Engineer: The target is PqqD, a peptide chaperone of pyrroloquinoline quinone biosynthesis, from Tistrella: MNGGELPDPSARPRLARGVRLRQDPVRNRIILLAPESVIEANPSALAVLKACTGEVTIAAMAADLAARFGADRALVEADIRRLIADLVRRRLVVLA

The starting nanobody is: EVQLLESGGGLVQPGGSLRLSCAASGRTGSIRVMGWFRQAPGKGREFVATIYWSDGSTYYGDSVKGRFTISRDNSKNTAYLQMNSLRAEDTAVYYCAASLPYIVGAEIPKFYDYWGQGTQVTVSS

Folding the sequences together gives this model.
């Protein structure tokens, strides 16, 4: 059984303690920094990471980003859920 | 610093099948997502399929769902697009795309950093 069930759209993800966001001026990209890893994110993924405060649902993030980029909300929501699930596995995001 | 090379395009009759390949080279260990897009004459790029490296999950455009399958060879940095039950409206140049950063909005072409040169698929009787 795969234990990788995606988080519910009502979940309110939050960055784990010690995780910081920083722009990498050499690569002109946004970097999620953790104690032992560096992870790159594009501007749309960064917007999700910045919203990971424990105060915003995945559904609300999807509605905002879909509106801003003119994209299908359901597909954006699926992308966000997948991103958050991966970051939870990496212990970079926690669900509140 | 990633190069993508598509192959497998060609001429095929309606109802036929083709398998496209997209071989990645360069700094491939950081690829997070690969996808296929297509562009018919006079149209914009249409999302075809995407596969995520983290969990192997896949998504398809409505026009190809049930007929096309995207996959990845676990031992290679290669994505495949198996195209079955081909129709005249599938005629297009097919482009492989990849992103090393995490992205949200994988159906949106502008969020991909790397693109192949395209391979022509023509479905004609």
């Amino acid at each position: 059984m795969n234990g990788g069930e995606l988080p519910d759209p009502s979940a309110r993800p939050r960055l784990a303690r010690g995780v910081r966001l920083r722009q990498d001026p050499v690569r002109n990209r946004i970097i999620l920094l953790a104690p032992e890893s560096v992870i790159e994110a594009n501007p749309s993924a960064l917007a999700v990471l910045k919203a990971c405060t424990g105060e915003v649902t995945i559904a609300a993030m999807a509605a905002d980003l879909a509106a801003r980029f003119g994209a299908d909300r359901a597909l954006v929501e699926a992308d966000i859920r997948r991103l958050i699930a991966d970051l939870v596995r990496r212990r970079l995001v926690v669900l509140a | 610093e990633v190069q993508l090379l598509e192959s497998g395009g060609g001429l095929v009759q309606p109802g036929g099948s083709l398998r496209l390949s997209c071989a990645a080279s360069g700094r491939t260990g950081s690829i997070r997502v690969m996808g296929w897009f297509r562009q018919a004459p006079g149209k914009g790029r249409e999302f075809v399929a995407t596969i995520y490296w983290s969990d192997g999950s896949t998504y398809y455009g409505d026009s190809v769902k049930g007929r096309f399958t995207i996959s990845r060879d676990n031992s290679k940095n290669t994505a495949y697009l198996q195209m079955n039950s081909l129709r005249a409206e599938d005629t297009a140049v097919y482009y492989c795309a990849a992103s090393l950063p995490y992205i949200v909005g994988a159906e949106i072409p502008k969020f991909y950093d790397y693109w192949g040169q395209g391979t022509q698929v023509t479905v004609s009787s």

How does it sit?

Analyst: Nothing here has been made or assayed; all structures and outcomes are computed. Numbering is sequential, not an antibody scheme. The binder's CDR3 pairs backbones with target Glu40 and Asn42 and lies against helices carrying Ser44, Phe69, Asp79 and Leu83. CDR2 gathers around target Arg82.

Engineer: The first trial puts leucine in place of binder Ile103, serine in place of Ile108 and valine in place of Phe111. These touch target Asn42, Phe69, and Ser44 with Phe69, respectively. Is predicted binding lower or higher?

Analyst: Much lower, with no reliable pose. Shrinking both side chains that cover target Phe69 may remove needed hydrophobic contact.

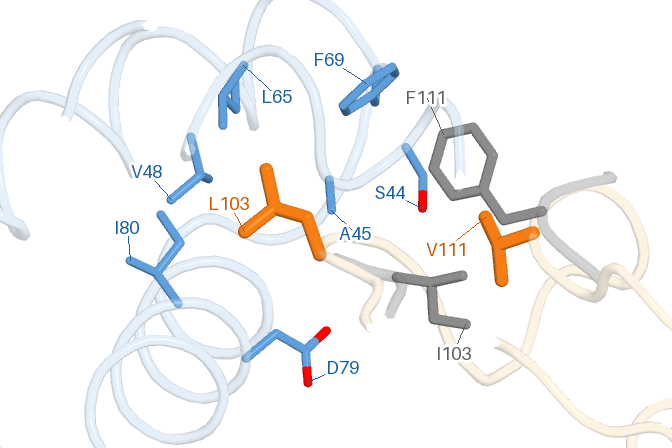
Leu103 and Val111 near target Ser44 and Phe69, with old side chains gray, new ones orange and target residues blue. Each close-up shows one of several predicted models, with close polar atoms joined by dashes; some don't hold up in repeat predictions, and the text doesn't count them.

Engineer: Consider lysine in place of Pro101, which lies against target Arg29 and Glu40 to Asn42, plus leucine in place of Phe111, against Ser44 and Phe69. Does that raise, lower or preserve binding?

Analyst: It preserves predicted binding, so the baseline, our best design so far, stays. Lys101 keeps all but target Arg29, while Leu111 only grazes Asn42 and Ser44. Both may be tolerated, or their effects may cancel.

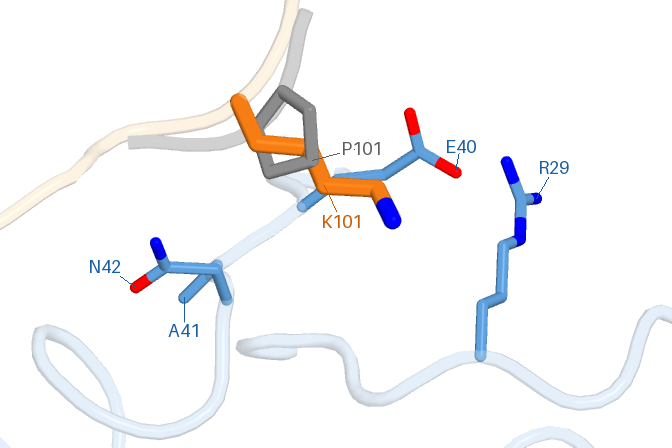
Lysine replacing Pro101, beside target Arg29 and Glu40.

Engineer: Does threonine in place of both Ser57, hydrogen-bonded to target Arg82, and Phe111, against Ser44 and Phe69, reduce affinity?

Analyst: Yes, predicted affinity falls, and the pose is uncertain. Short, branched threonine may cover target Phe69 poorly.

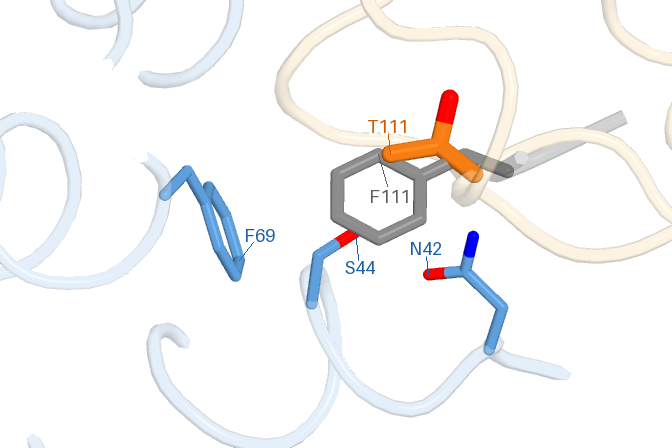
Threonine replacing Phe111, near target Ser44 and Phe69.

Engineer: I only have budget for improvements. Does asparagine in place of both Gly105 and Ala106, whose backbones bond to target Asp79, qualify?

Analyst: It doesn't; predicted binding drops sharply, without a convincing pose. Larger side chains may disturb this turn.

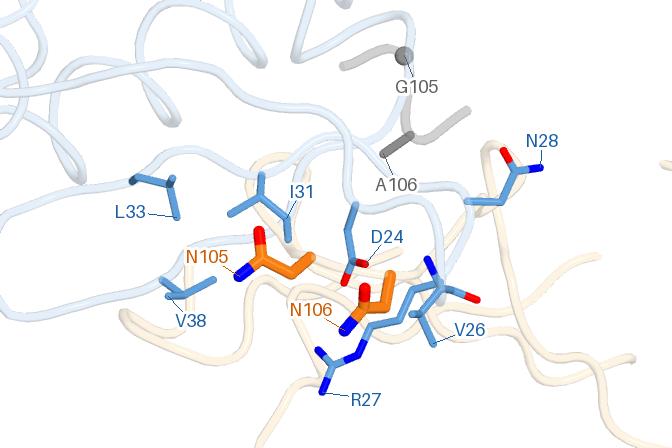
Asn105 and Asn106, with the variant overlaid on the earlier pose, and target Arg27 and Asn28.

Engineer: Next is tyrosine in place of Pro101, beside target Arg29 and Glu40, and phenylalanine in place of Tyr102, which packs against Ile39 and Leu83 and hydrogen-bonds to Asp86 and Arg90. Lower or higher?

Analyst: Lower, as modelled. Tyr101 bonds to target Arg29 but leaves Asn42. Phe102 loses the hydroxyl's bonds and the Leu87 contact. Either swap could be responsible.

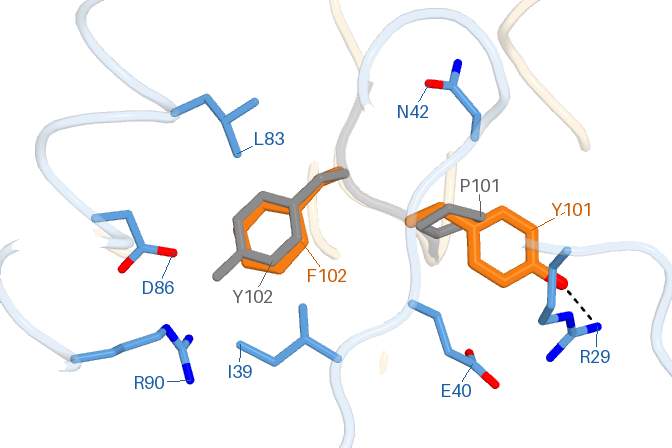
Tyr101 and Phe102 with target Arg29, Asp86 and Arg90.

Engineer: Consider phenylalanine in place of Tyr52, Val104 and Ile108. The first bonds to target Asp79 and Arg82, the second nestles against Ser44 and Ile80, and the third touches Phe69. What happens to binding?

Analyst: It is predicted to fall steeply, leaving no trustworthy pose. A ring may overfill the space around binder Val104, and position 52 loses its hydroxyl.

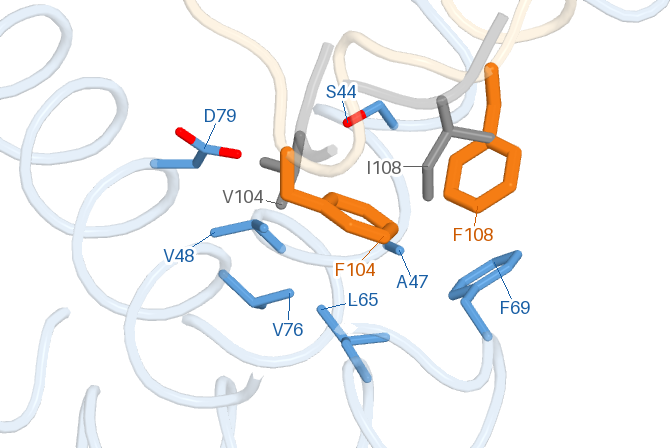
Phe104 and Phe108 near target Val48 and Phe69.

Engineer: Do threonine in place of Ile103, against target Asn42, and leucine in place of Ile108, against Phe69, reduce affinity?

Analyst: No, they raise predicted affinity, making a new baseline. Thr103 hydrogen-bonds to target Asn42, and Leu108 reaches Ala71 as well as Phe69. A small hydroxyl plausibly suits that polar neighbor, though either swap may contribute.

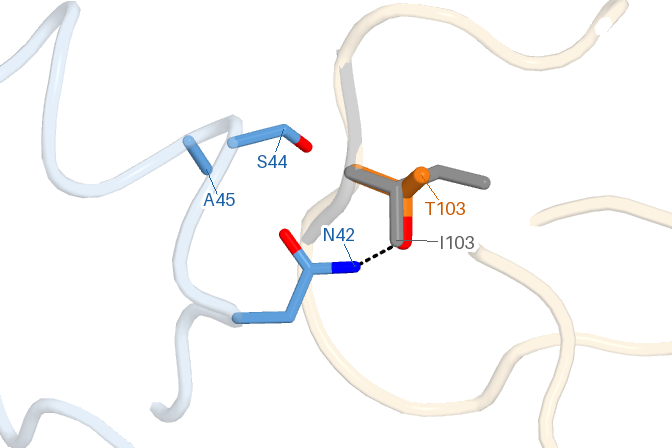
Threonine replacing Ile103, beside target Asn42 and Ser44.

Engineer: This trial has lysine in place of Pro101, along target Glu40 to Asn42, and alanine in place of Gly105, backbone-bonded to Asp79. Is it worth the budget?

Analyst: It is; predicted binding rises, and both swaps carry forward. They keep those contacts, while binder Val104 gains target Val48 and Leu83. Alanine may steady the turn, and lysine complements Glu40's charge.

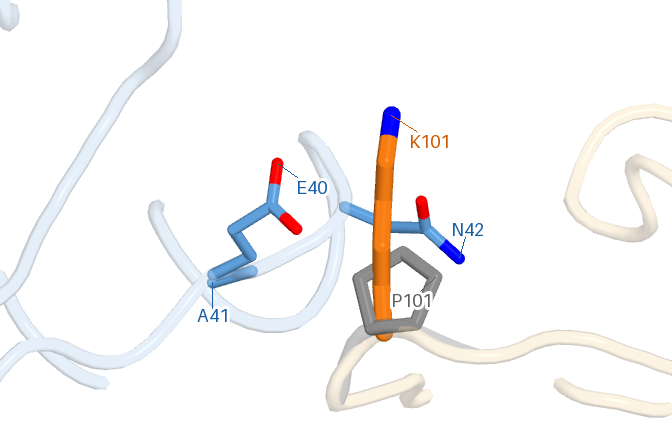
Lysine replacing Pro101, along target Glu40, Ala41 and Asn42.

Engineer: Is binding lower or higher with arginine in place of Tyr52, which contacts target Asp79 and Arg82, and isoleucine in place of Ser99, which brushes Asn42?

Analyst: Higher in the prediction, so this becomes the baseline. Arg52 forms a salt bridge with target Asp79, the likeliest reason, since Ile99 makes no lasting contact. Binder Thr103 adds a bond to Ser44, while Ala105 loses its bond to Asp79.

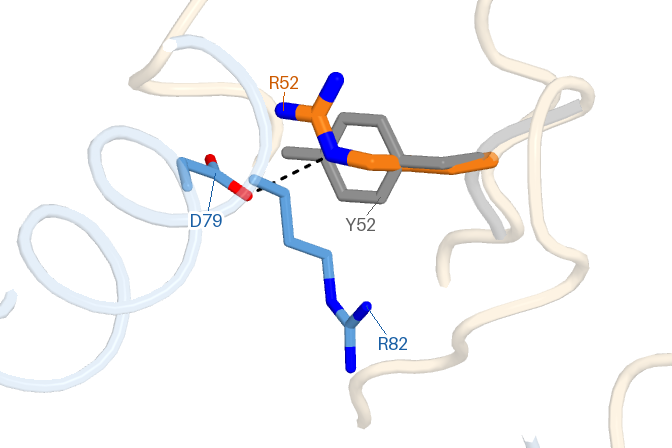
Arginine replacing Tyr52, near target Asp79 and Arg82.

Engineer: Consider asparagine in place of Asp55, salt-bridged to target Arg82; isoleucine in place of Val104, among Val48, Ile80 and Leu83; and phenylalanine in place of Leu108, on Phe69 and Ala71. What is the effect?

Analyst: A large predicted loss. Ile104 keeps its contacts, but Asn55 lets go and Phe108 leaves target Phe69. Binder Ser57 and Glu107 also lose hydrogen bonds. Removing the charge facing Arg82 probably contributes.

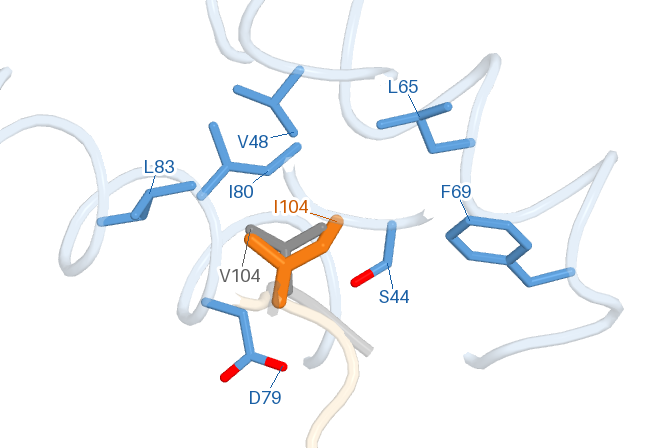
Isoleucine replacing Val104, among target Val48, Ile80 and Leu83.

Engineer: Does phenylalanine in place of both Tyr102, hydrogen-bonded to target Asp86 and Arg90, and Leu108, on Phe69 and Ala71, reduce affinity?

Analyst: Yes, computed affinity drops. Both rings pack, but the hydroxyl's bonds vanish and binder Glu107 again loses target Asp72. A ring at 108 may displace its neighbor.

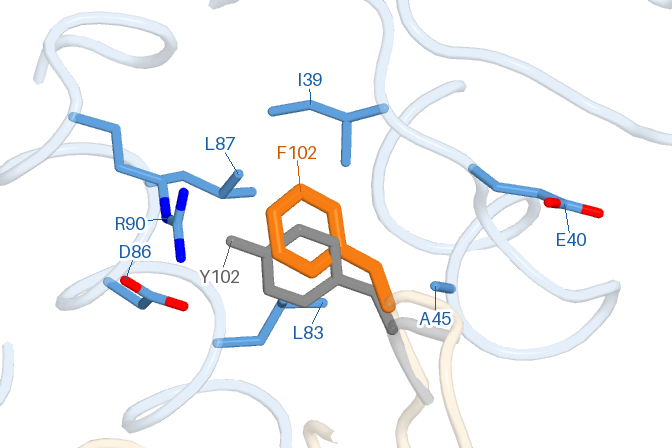
Phenylalanine replacing Tyr102, near target Leu83, Asp86 and Arg90.

Engineer: Do arginine in place of Lys101, along target Glu40 to Asn42, and tryptophan in place of Phe111, spanning Asn42 to Ser44 and Phe69, qualify as an improvement?

Analyst: They don't; predicted binding is flat, so the baseline stands. Both keep those contacts, and Arg101 adds a bond to target Asn28's backbone. Similar chemistry seems to do a similar job.

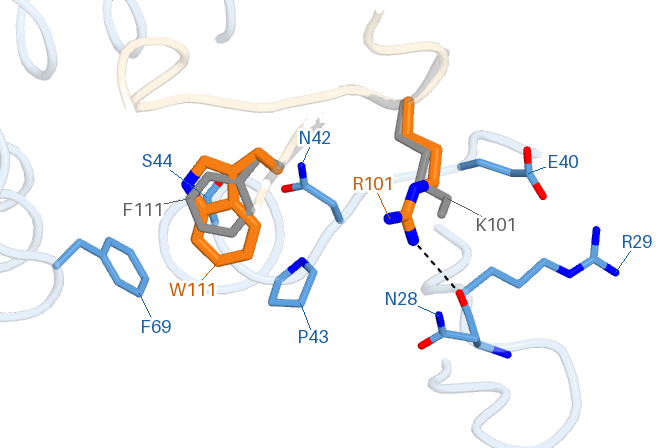
Arg101 and Trp111 with target Asn28, Glu40 and Phe69.

Engineer: Now asparagine in place of Lys101, beside target Glu40, and histidine in place of Thr103, bonded to Asn42 and Ser44. Lower or higher?

Analyst: Far lower, by prediction. Both newcomers only skim the target. Asparagine lacks lysine's reach and charge, and histidine may be too bulky to reproduce threonine's bonds.

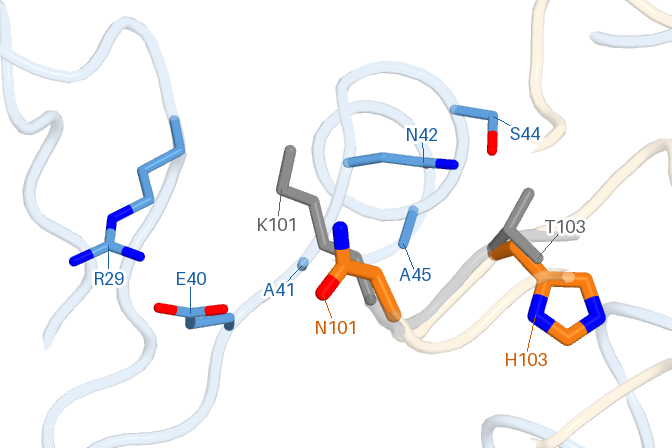
Asn101 and His103 near target Glu40, Asn42 and Ser44.

Engineer: Consider histidine in place of Tyr59, touching target Leu75, Ala78 and Arg82; leucine in place of Tyr102, reaching from Ile39 to Asp86 and Arg90; and methionine in place of Phe111, spanning Asn42 to Phe69. Is binding raised, lowered or preserved?

Analyst: Raised, as modelled, and all three enter the baseline. His59 keeps only target Leu75, and Met111 keeps Ser44 and Phe69. Leu102 retains the backbone pairing and packs against Ile39, Ala41, Leu83 and Leu87, so tyrosine's hydroxyl appears dispensable. Binder Arg52 gains Arg82 and Ala105 regains Asp79, but the contacts don't clearly explain the improvement.

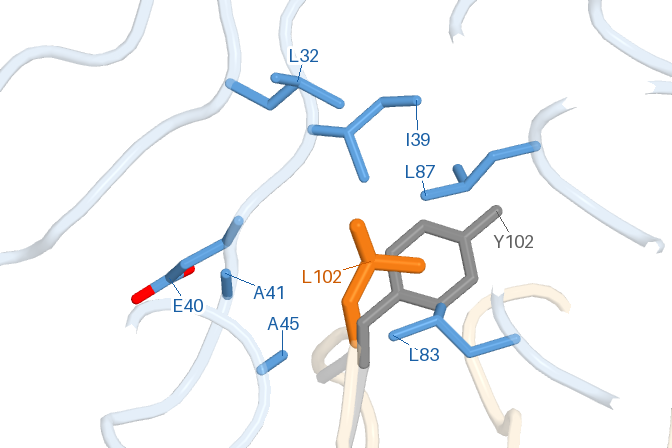
Leucine replacing Tyr102, among target Ile39, Leu83 and Leu87.

Engineer: Do leucine in place of Thr103, bonded to target Asn42 and Ser44, and methionine in place of Lys110, grazing Phe69, reduce affinity?

Analyst: Yes, predicted affinity collapses, and no dependable pose emerges. Leucine's side chain cannot make threonine's hydrogen bonds and may fit poorly.

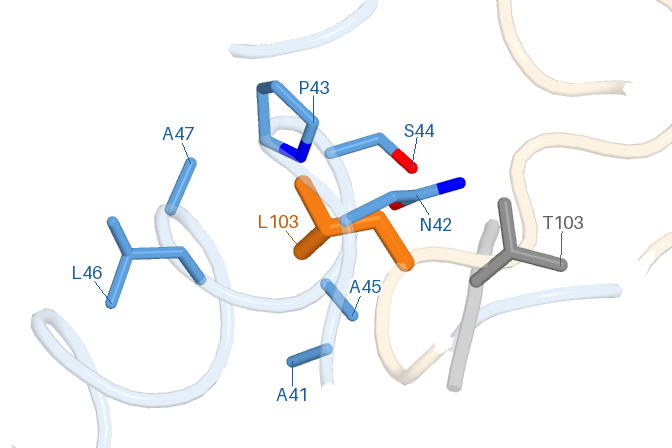
Leu103, with the variant overlaid on the earlier pose, and target Asn42 and Ser44.

Engineer: Take asparagine in place of Glu107, which bonds to target Asp72's backbone and touches Leu75 near Asp79, plus glutamate in place of Lys110, grazing Phe69. Does that earn the budget?

Analyst: No; predicted binding goes down. Asn107 keeps only target Leu75, and Glu110 makes no steady contact. Losing the Asp72 bond may outweigh any relief from repulsion by Asp79.

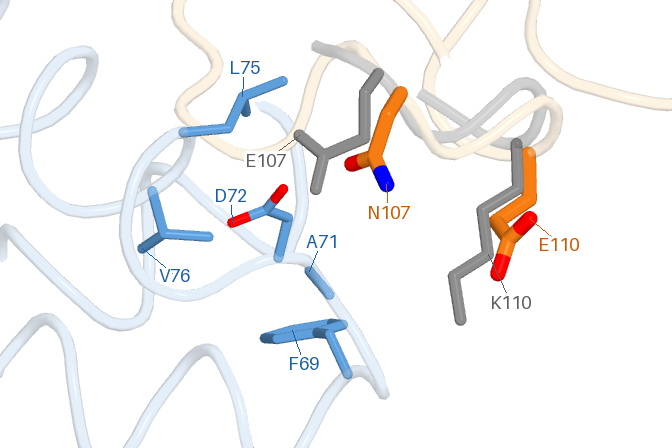
Asn107 and Glu110 with target Phe69, Asp72 and Leu75.

Engineer: Is binding lower or higher with asparagine in place of Lys101, now salt-bridged to target Glu40, and phenylalanine in place of Ala105, backbone-bonded to Asp79?

Analyst: Much lower, the prediction says. Phe105 reaches target Leu65, Phe69 and Val76 but loses the Asp79 bond. The salt bridges from binder positions 101 and 55 disappear too. The ring may push the binder out of position.

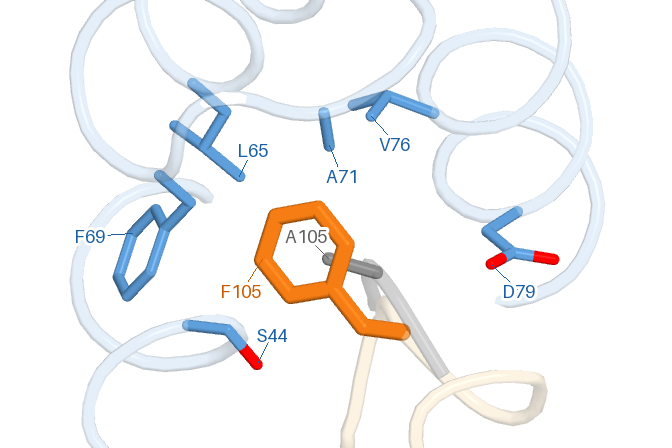
Phenylalanine replacing Ala105, near target Leu65, Phe69 and Val76.

Engineer: Consider tyrosine in place of both Lys101, paired with target Glu40, and Leu102, among Ile39, Leu83 and Leu87. What does that do?

Analyst: It lowers predicted binding greatly. Tyr102 recovers its bonds to target Asp86 and Arg90, while Tyr101 bonds to Arg29 but gives up Asn42 and the Glu40 salt bridge. Earlier baselines accommodate Tyr102, so position 101 is the stronger suspect.

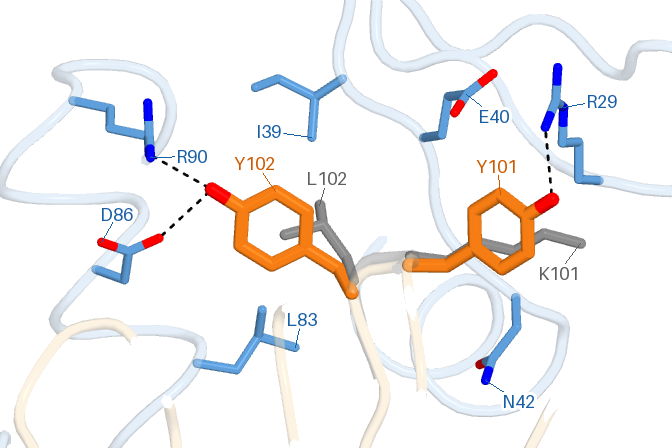
Tyr101 and Tyr102 with target Arg29, Glu40, Asp86 and Arg90.

Engineer: Which design is best overall?

Analyst: The one carrying Arg52, His59, Ile99, Lys101, Leu102, Thr103, Ala105, Leu108 and Met111. It has a confidently modelled interface and is predicted to bind far better than the start: EVQLLESGGGLVQPGGSLRLSCAASGRTGSIRVMGWFRQAPGKGREFVATIRWSDGSTHYGDSVKGRFTISRDNSKNTAYLQMNSLRAEDTAVYYCAAILKLTVAAELPKMYDYWGQGTQVTVSS

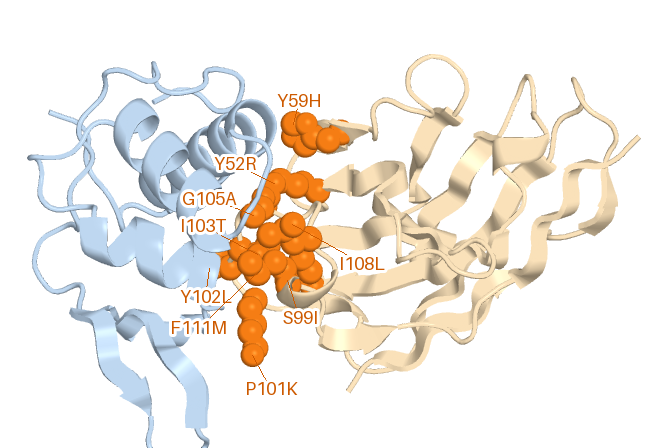
The final complex, target pale blue and binder pale orange, with changed side chains as orange spheres.

Engineer: What does this target want from a binder?

Analyst: The predictions favor a CDR3 that pairs backbones with target Glu40 and Asn42 and turns against Asp79. On the binder, that means a long, positive side chain at 101, leucine or tyrosine at 102, threonine at 103, valine in the hydrophobic pocket at 104, and small residues at 105 and 106. Glu107 holds target Asp72's backbone, while leucine at 108 and a sizeable hydrophobic residue at 111 cover Phe69. In CDR2, they favor opposite charges: Arg52 for target Asp79 and Asp55 for Arg82.

They disfavor asparagine or tyrosine at 101, leucine or histidine at 103, phenylalanine at 102, 104, 105 or 108, and short branched residues at 111. Every trial combines swaps, so these single-position preferences remain inferences.